# Replacements in a nanobody against a TNase-like domain-containing protein

The target is a TNase-like domain-containing protein.

Target sequence: MYKYKAKAGKIIDGDTIDVVVDVGFKITVSQRIRLAGINTPETFRRKKNSEEYKRGIAAKNYLKKRLAENKNEITLETAKDPDLYGRYLGTIIVKDSNISLNDELLKKGHATVYKK

Starting nanobody, numbered sequentially along the chain: QVQLQESGGGLVQPGGSLRLSCAASGFTLSDYGMSWVRQAPGEGREWVSGITGGLGITDYADSVKGRFTIARDNVKNTLYLLMDSLKSDDTAVYYCAKNKLSIGSTTLGLYDSWGQGTQVTVSS

Predicted starting complex, target first:
Amino acid sequence: MYKYKAKAGKIIDGDTIDVVVDVGFKITVSQRIRLAGINTPETFRRKKNSEEYKRGIAAKNYLKKRLAENKNEITLETAKDPDLYGRYLGTIIVKDSNISLNDELLKKGHATVYKK
Amino acid sequence: QVQLQESGGGLVQPGGSLRLSCAASGFTLSDYGMSWVRQAPGEGREWVSGITGGLGITDYADSVKGRFTIARDNVKNTLYLLMDSLKSDDTAVYYCAKNKLSIGSTTLGLYDSWGQGTQVTVSS
Repeated sequence: MYKYKAKAGKIIDGDTIDVVVDVGFKITVSQRIRLAGINTPETFRRKKNSEEYKRGIAAKNYLKKRLAENKNEITLETAKDPDLYGRYLGTIIVKDSNISLNDELLKKGHATVYKK
Repeated sequence: QVQLQESGGGLVQPGGSLRLSCAASGFTLSDYGMSWVRQAPGEGREWVSGITGGLGITDYADSVKGRFTIARDNVKNTLYLLMDSLKSDDTAVYYCAKNKLSIGSTTLGLYDSWGQGTQVTVSS
């Protein structure tokens, strides 16, 4: 497990964001991060009046709000290697909270626990 | 060998109370984050409550806050969920889950061991 300072960019959906990671030595890396341990409702190719879409948008908006409240500055914890689908899994922590945003999404009911 | 065994589920009327137990073996309960997670038919697994290793800091999903209490007994190596003011929406299989990380973990959704679950049914 590795810890980095990073800045959040585009919010793809409630469990996926783009980040710019400070890896030291004045070097940054752009990476797409999947929030570890959780699922949020899918919005891609869903009817916009569906309950699934509405819940997915709520999760995305919650994540966007919480990041903005912290100037999009995060501590990123991530594994060395991507998952089976080529995704980098990460835990995202903001300064104003003792728990990760992954955990906030669970606590607020925006996400469910990912099994396997 | 890590094992988690839930008990205490059952049928209860709205407004009623239950206490769930999760007997842990193969590890020291207070060294790890522990959670209650529930799943209703056709739904995803909803995190309900957790307690950190070490200091035992507790937290709750908004849907149960003020009604449920998580506790642990380090002598009996047992986790509890005290459920009050039960509603039909609380009907689910309740699982006890052990976090992958040791003392001080804040990651509630990363579990390496699960119990078999105990059914809670809230109906009139």

All structures and binding outcomes here are computed, not measured.

## Trial 1: D59V/T106K/L108K

Benchmarked against the starting sequence, D59V/T106K/L108K ranks far lower for predicted binding. The binder's D59, in CDR2, forms a salt bridge with target K107, while L108, in CDR3, rests against target D103 and hydrogen-bonds to it through the backbone. Valine cannot keep the salt bridge, which may contribute, but the variant has no reliable pose to inspect.

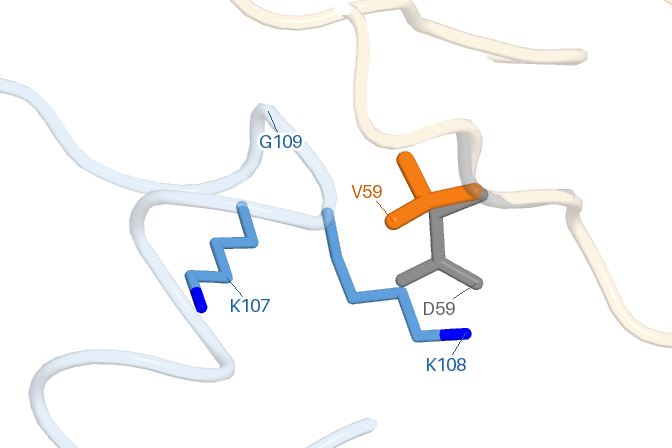
D59V near target K107 and K108, with the parent overlaid on the new pose, the old side chain gray, the new orange and the target's residues blue. Only one of the repeated predictions is pictured each time, with dashes for its possible hydrogen bonds; the text follows the consensus of the predictions, so the two can differ.

## Trial 2: T107H/G109S/L110Q

The predicted affinity of T107H/G109S/L110Q, set against the parent sequence, comes out behind. All three original CDR3 residues graze the target, with G109 near target G37, L106 and V113. The variant sits differently: H107 and S109 make no lasting contact, and Q110 brushes target K5. There may be little room for a side chain at 109.

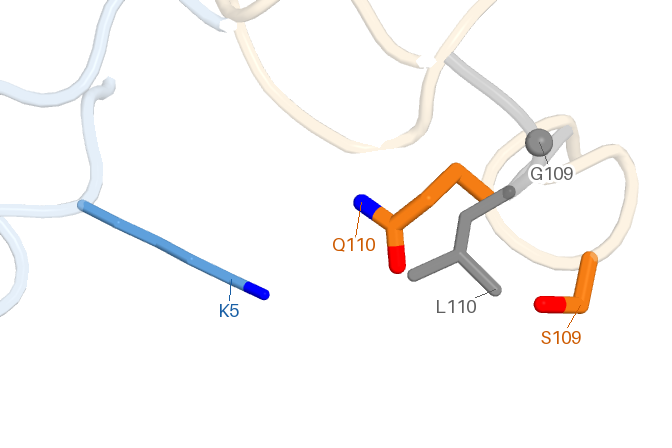
G109S/L110Q near target K5, with the parent overlaid on the new pose.

## Trial 3: L101F/T107F/L108Y

The L101F/T107F/L108Y variant is predicted to bind better and becomes the parent sequence. Y108 packs against target I99 as well as D103, though without leucine's backbone hydrogen bond, and the binder's W114 gains contact with target K115. Neither phenylalanine engages steadily in this model. The tyrosine ring's reach to nonpolar I99 is a plausible benefit, but no replacement is tested alone.

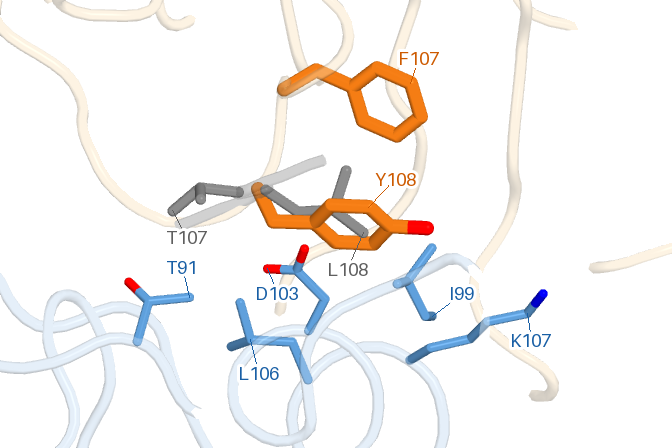
L108Y/T107F with target T91, I99, D103, L106 and K107.

## Trial 4: N99L/S105L/Y108P

For N99L/S105L/Y108P, the computed consequence for complex formation is a large loss. The binder's N99 and S105 have no steady partners, whereas Y108 lies against target I99 and D103. Proline removes the aromatic ring and constrains the backbone, which could disrupt the loop, although the variant cannot be placed with confidence.

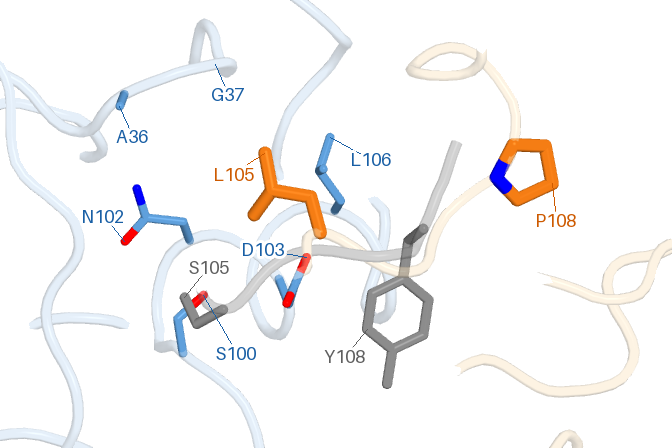
Y108P/S105L near target G37, D103 and L106, with the parent overlaid.

## Trial 5: T106S/Y111L

After T106S/Y111L, the interface is predicted to be more stable, and both replacements are carried forward. Unlike the threonine, S106 lightly touches target N98, I99, S100 and D103. L111 only skims target V113, where tyrosine packs. These contacts hardly explain the gain. The smaller residues may let CDR3 settle, since in this new parent F101 meets target M1, F107 meets target T91, and the backbones of F107 and Y108 hydrogen-bond to target D103.

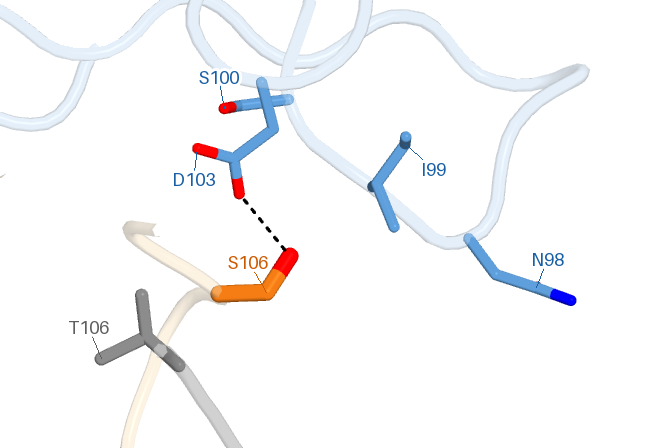
T106S with target N98, I99, S100 and D103.

## Trial 6: D31S/S105F/F107P

Compared with the parent sequence, D31S/S105F/F107P ranks far lower for predicted binding. Of the three original residues, only F107 holds the target, at T91 and D103. Proline has neither an aromatic ring nor an amide hydrogen to donate, a possible cause that remains uncertain without a dependable pose.

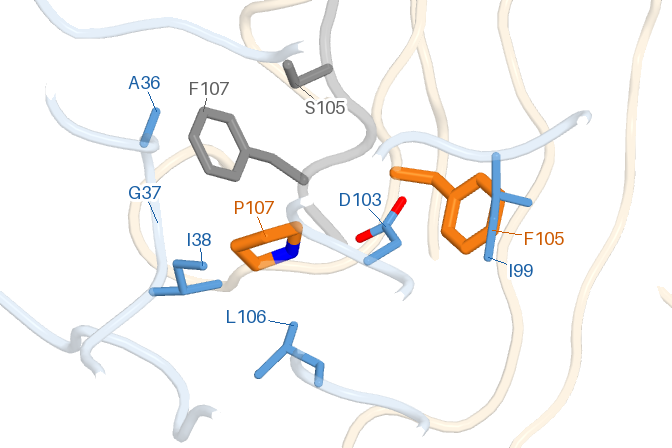
F107P/S105F near target G37, I99 and D103, with the parent overlaid.

## Trial 7: S106N/Y108N

The modelled affinity of S106N/Y108N falls far behind the parent's. N106, like serine, makes only glancing contacts. N108 lies against target L106, giving up tyrosine's contacts with I99 and D103, and the binder's F107 loses its packing against target T91. A short polar amide seems a poor substitute for the broad ring.

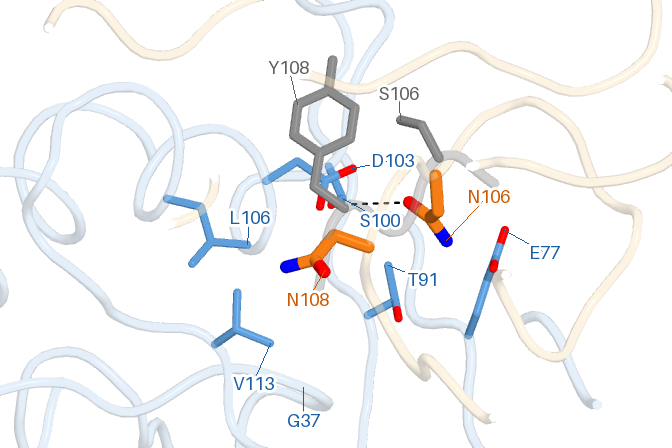
Y108N/S106N with target E77, T91, D103 and L106.

## Trial 8: F101A/S105R/Y108F

With F101A/S105R/Y108F, the nanobody is expected to bind worse. A101 loses target M1, and F108 keeps its contacts with target D103 but loses I99. R105 adds packing against target I93 and hydrogen bonds to the target backbone at S97 and S100, which apparently do not offset the losses.

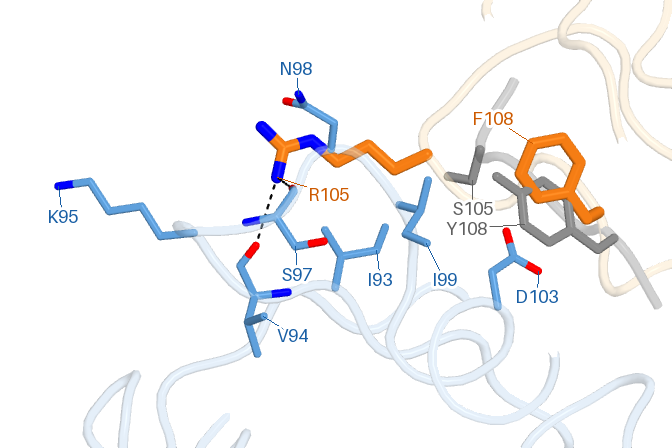
S105R/Y108F with target I93, S97, I99 and D103.

## Trial 9: F107H/Y108D

F107H/Y108D brings a large predicted loss in complex formation. It replaces both side chains that cover target T91, I99 and D103, and no trustworthy pose emerges. Besides losing nonpolar surface, the variant may suffer repulsion between its D108 and the target's D103.

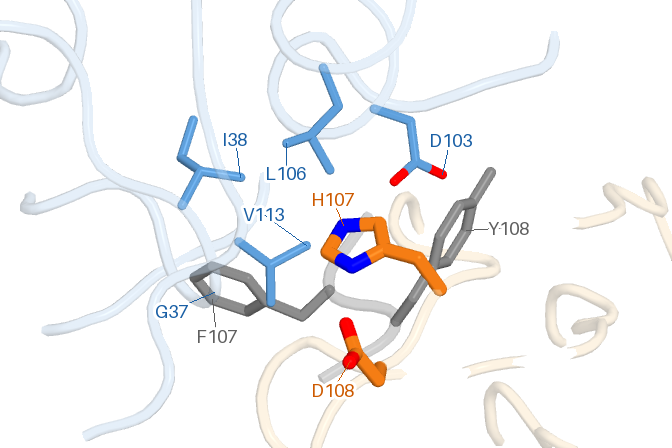
F107H/Y108D near target G37, D103 and L106, with the parent overlaid.

## Trial 10: D31N/Y108L/L111I

The interface after D31N/Y108L/L111I is modelled as far less stable. In the parent, D31 in CDR1 has no steady contact, L111 skims target V113, and Y108 engages target I99 and D103. The variant's placement is uncertain. Leucine at 108 supports a pose in the starting design, so the outcome probably also reflects the surrounding sequence.

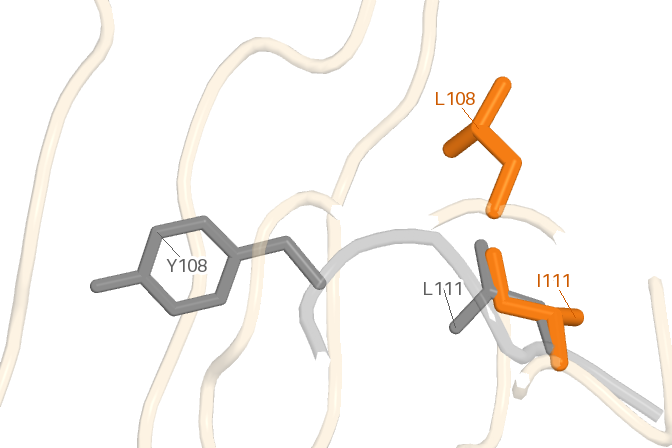
Y108L/L111I with the parent overlaid and no target residue close enough to draw.

## Trial 11: T52S/T58I/S105K

Against the parent sequence, T52S/T58I/S105K ranks higher for predicted binding and becomes the new parent. Positions 52 and 58 in CDR2 and 105 in CDR3 make no steady target contact before or after, so the contacts do not explain the gain.

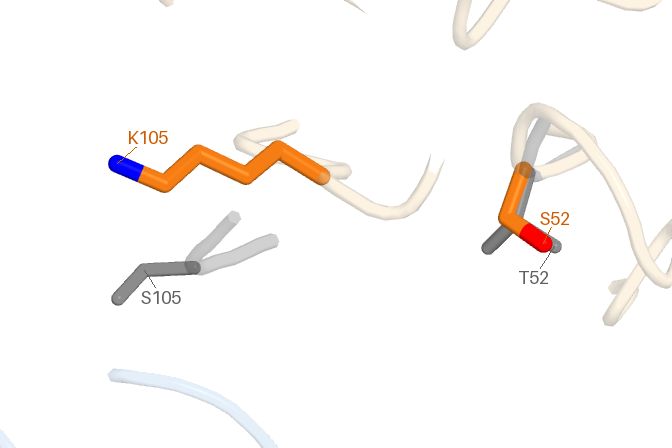
S105K/T52S with the parent overlaid and no target residue within drawing range.

## Trial 12: F101M/Y108S

The computed affinity of F101M/Y108S comes out behind the parent's. The binder's S108, S106 and the backbone of F107 all hydrogen-bond to target D103. However, packing disappears between binder positions 101, 107, 108 and 110 and target M1, T91, I99 and A36, respectively. Added polar contacts seem unable to make up for that lost surface.

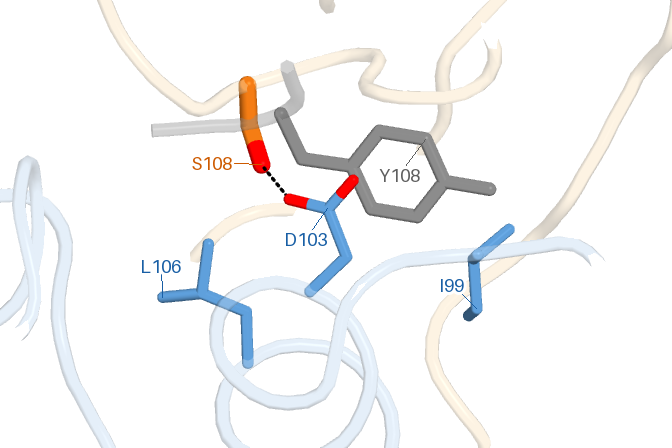
Y108S with target I99, D103 and L106.

## Trial 13: S106N/Y108R/G109F

The S106N/Y108R/G109F variant is predicted to bind far worse. In the parent, S106 brushes target D103, Y108 covers target I99 and D103, and G109 lies close to the surface. Arginine could in principle pair with D103, but no convincing pose results. Loss of the tyrosine and crowding at 109 are both possible causes.

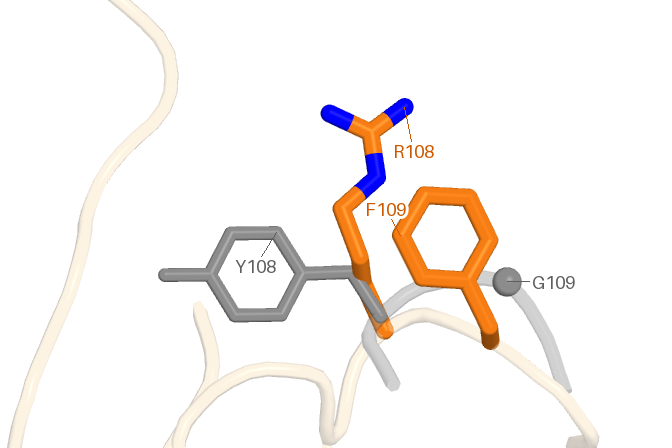
G109F/Y108R with the parent overlaid and no target residue near enough to show.

## Trial 14: F101M/S106G/L111I

For F101M/S106G/L111I, the expected effect on complex formation is a large loss. The replacements remove the ring that meets target M1 and alter residues that graze target D103 and V113. Although Y108 remains, the binder finds no reliable placement. Flexible glycine or β-branched isoleucine might disturb the shape of CDR3.

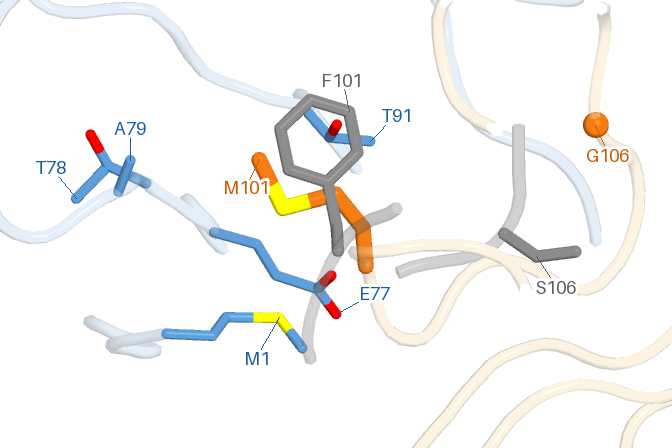
F101M/S106G near target M1, E77 and T91, with the parent overlaid.

## Trial 15: G104R/Y108L

After G104R/Y108L, the predicted interface is far less stable. G104 has no steady target partner, while Y108 meets target I99 and D103. With the pose unresolved, losing the ring cannot be separated from losing a glycine that may help the loop turn.

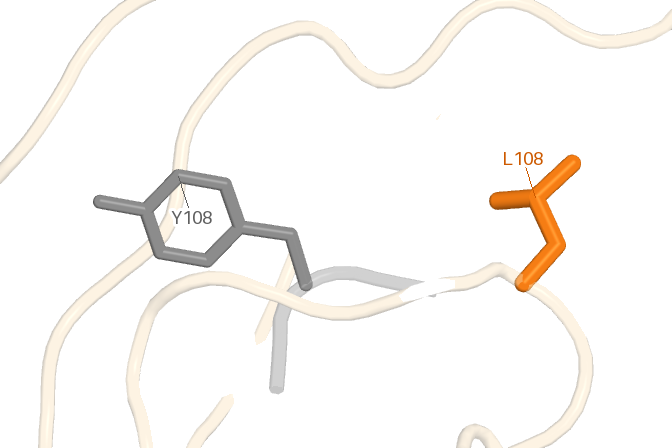
Y108L with the parent overlaid and no target residue close enough to draw.

## Trial 16: Y108R/L111F

Benchmarked against the parent sequence, Y108R/L111F ranks far lower for computed binding. Position 111, beside target V113, accommodates a ring in the starting design. Suspicion therefore falls more on flexible, charged arginine replacing the tyrosine beside target I99, though no secure pose confirms this.

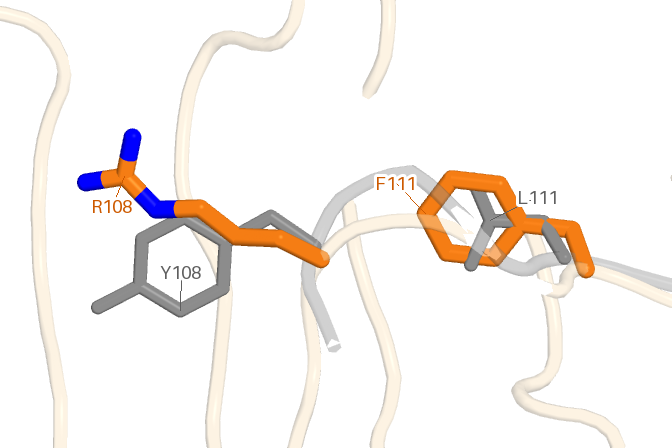
Y108R/L111F with the parent overlaid and no target residue within drawing range.

## Trial 17: K105P/F107R/Y108S

The predicted affinity of K105P/F107R/Y108S trails far behind the parent's. K105 has no steady contact to lose, but the rings against target T91, I99 and D103 both give way to polar side chains. That loss, perhaps with strain from proline, could explain why the complex cannot be modelled confidently.

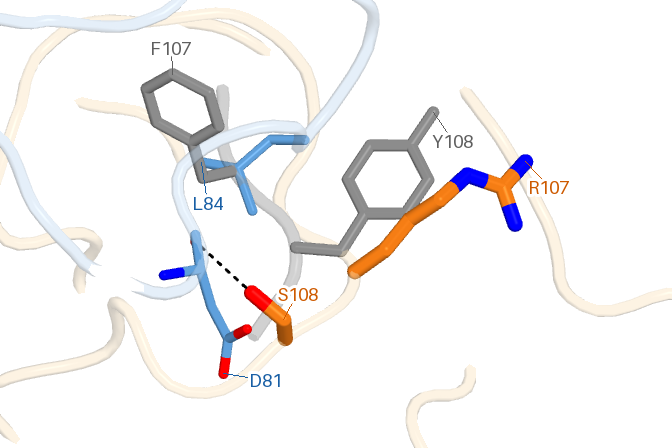
Y108S/F107R near target D81 and L84, with the parent overlaid.

## The final design and what the target favors

The best design is the variant from trial 11: QVQLQESGGGLVQPGGSLRLSCAASGFTLSDYGMSWVRQAPGEGREWVSGISGGLGIIDYADSVKGRFTIARDNVKNTLYLLMDSLKSDDTAVYYCAKNKFSIGKSFYGLLDSWGQGTQVTVSS

It carries T52S/T58I/L101F/S105K/T106S/T107F/L108Y/Y111L, ranks far above the start for predicted binding, and has a confidently modelled interface.

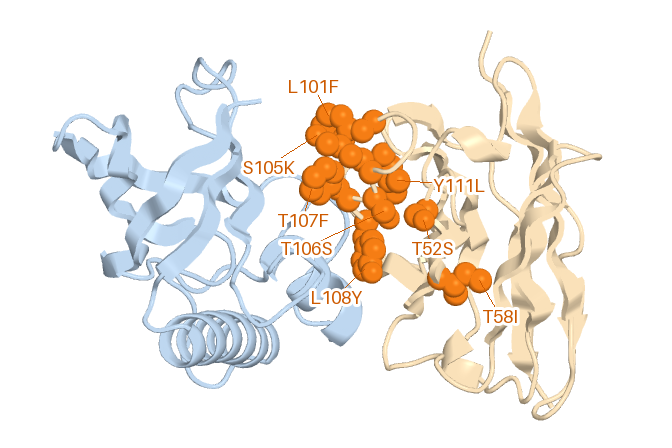
The final complex, with the target pale blue, the binder pale orange and side chains that differ from the start as orange spheres.

The predictions favor a binder that uses its framework as well as its loops. The binder's V37 and W114 offer nonpolar surface to target V113, R45 pairs with V113 backbone to backbone, and R45 and W114 lie against target K115. On the target's helix, the binder's W47 covers L106 and K107, while its acidic D59 and D62 form salt bridges with K107 and K108, respectively. Of these binder residues only D59 is varied, so their importance rests mainly on the modelled structure.

In CDR3, the predictions favor aromatic and nonpolar side chains: F101 against target M1, F107 against T91, L110 against A36, and Y108 against I99 and D103, with a backbone hydrogen bond to D103. They disfavor proline or small polar residues in place of the rings at 107 and 108, charged residues at either position, and replacement of G109. Every variant that gives up Y108 or F101 is predicted to bind less well, though always alongside other replacements. The pattern suggests preserving this packing, even where giving it up offers extra hydrogen bonds.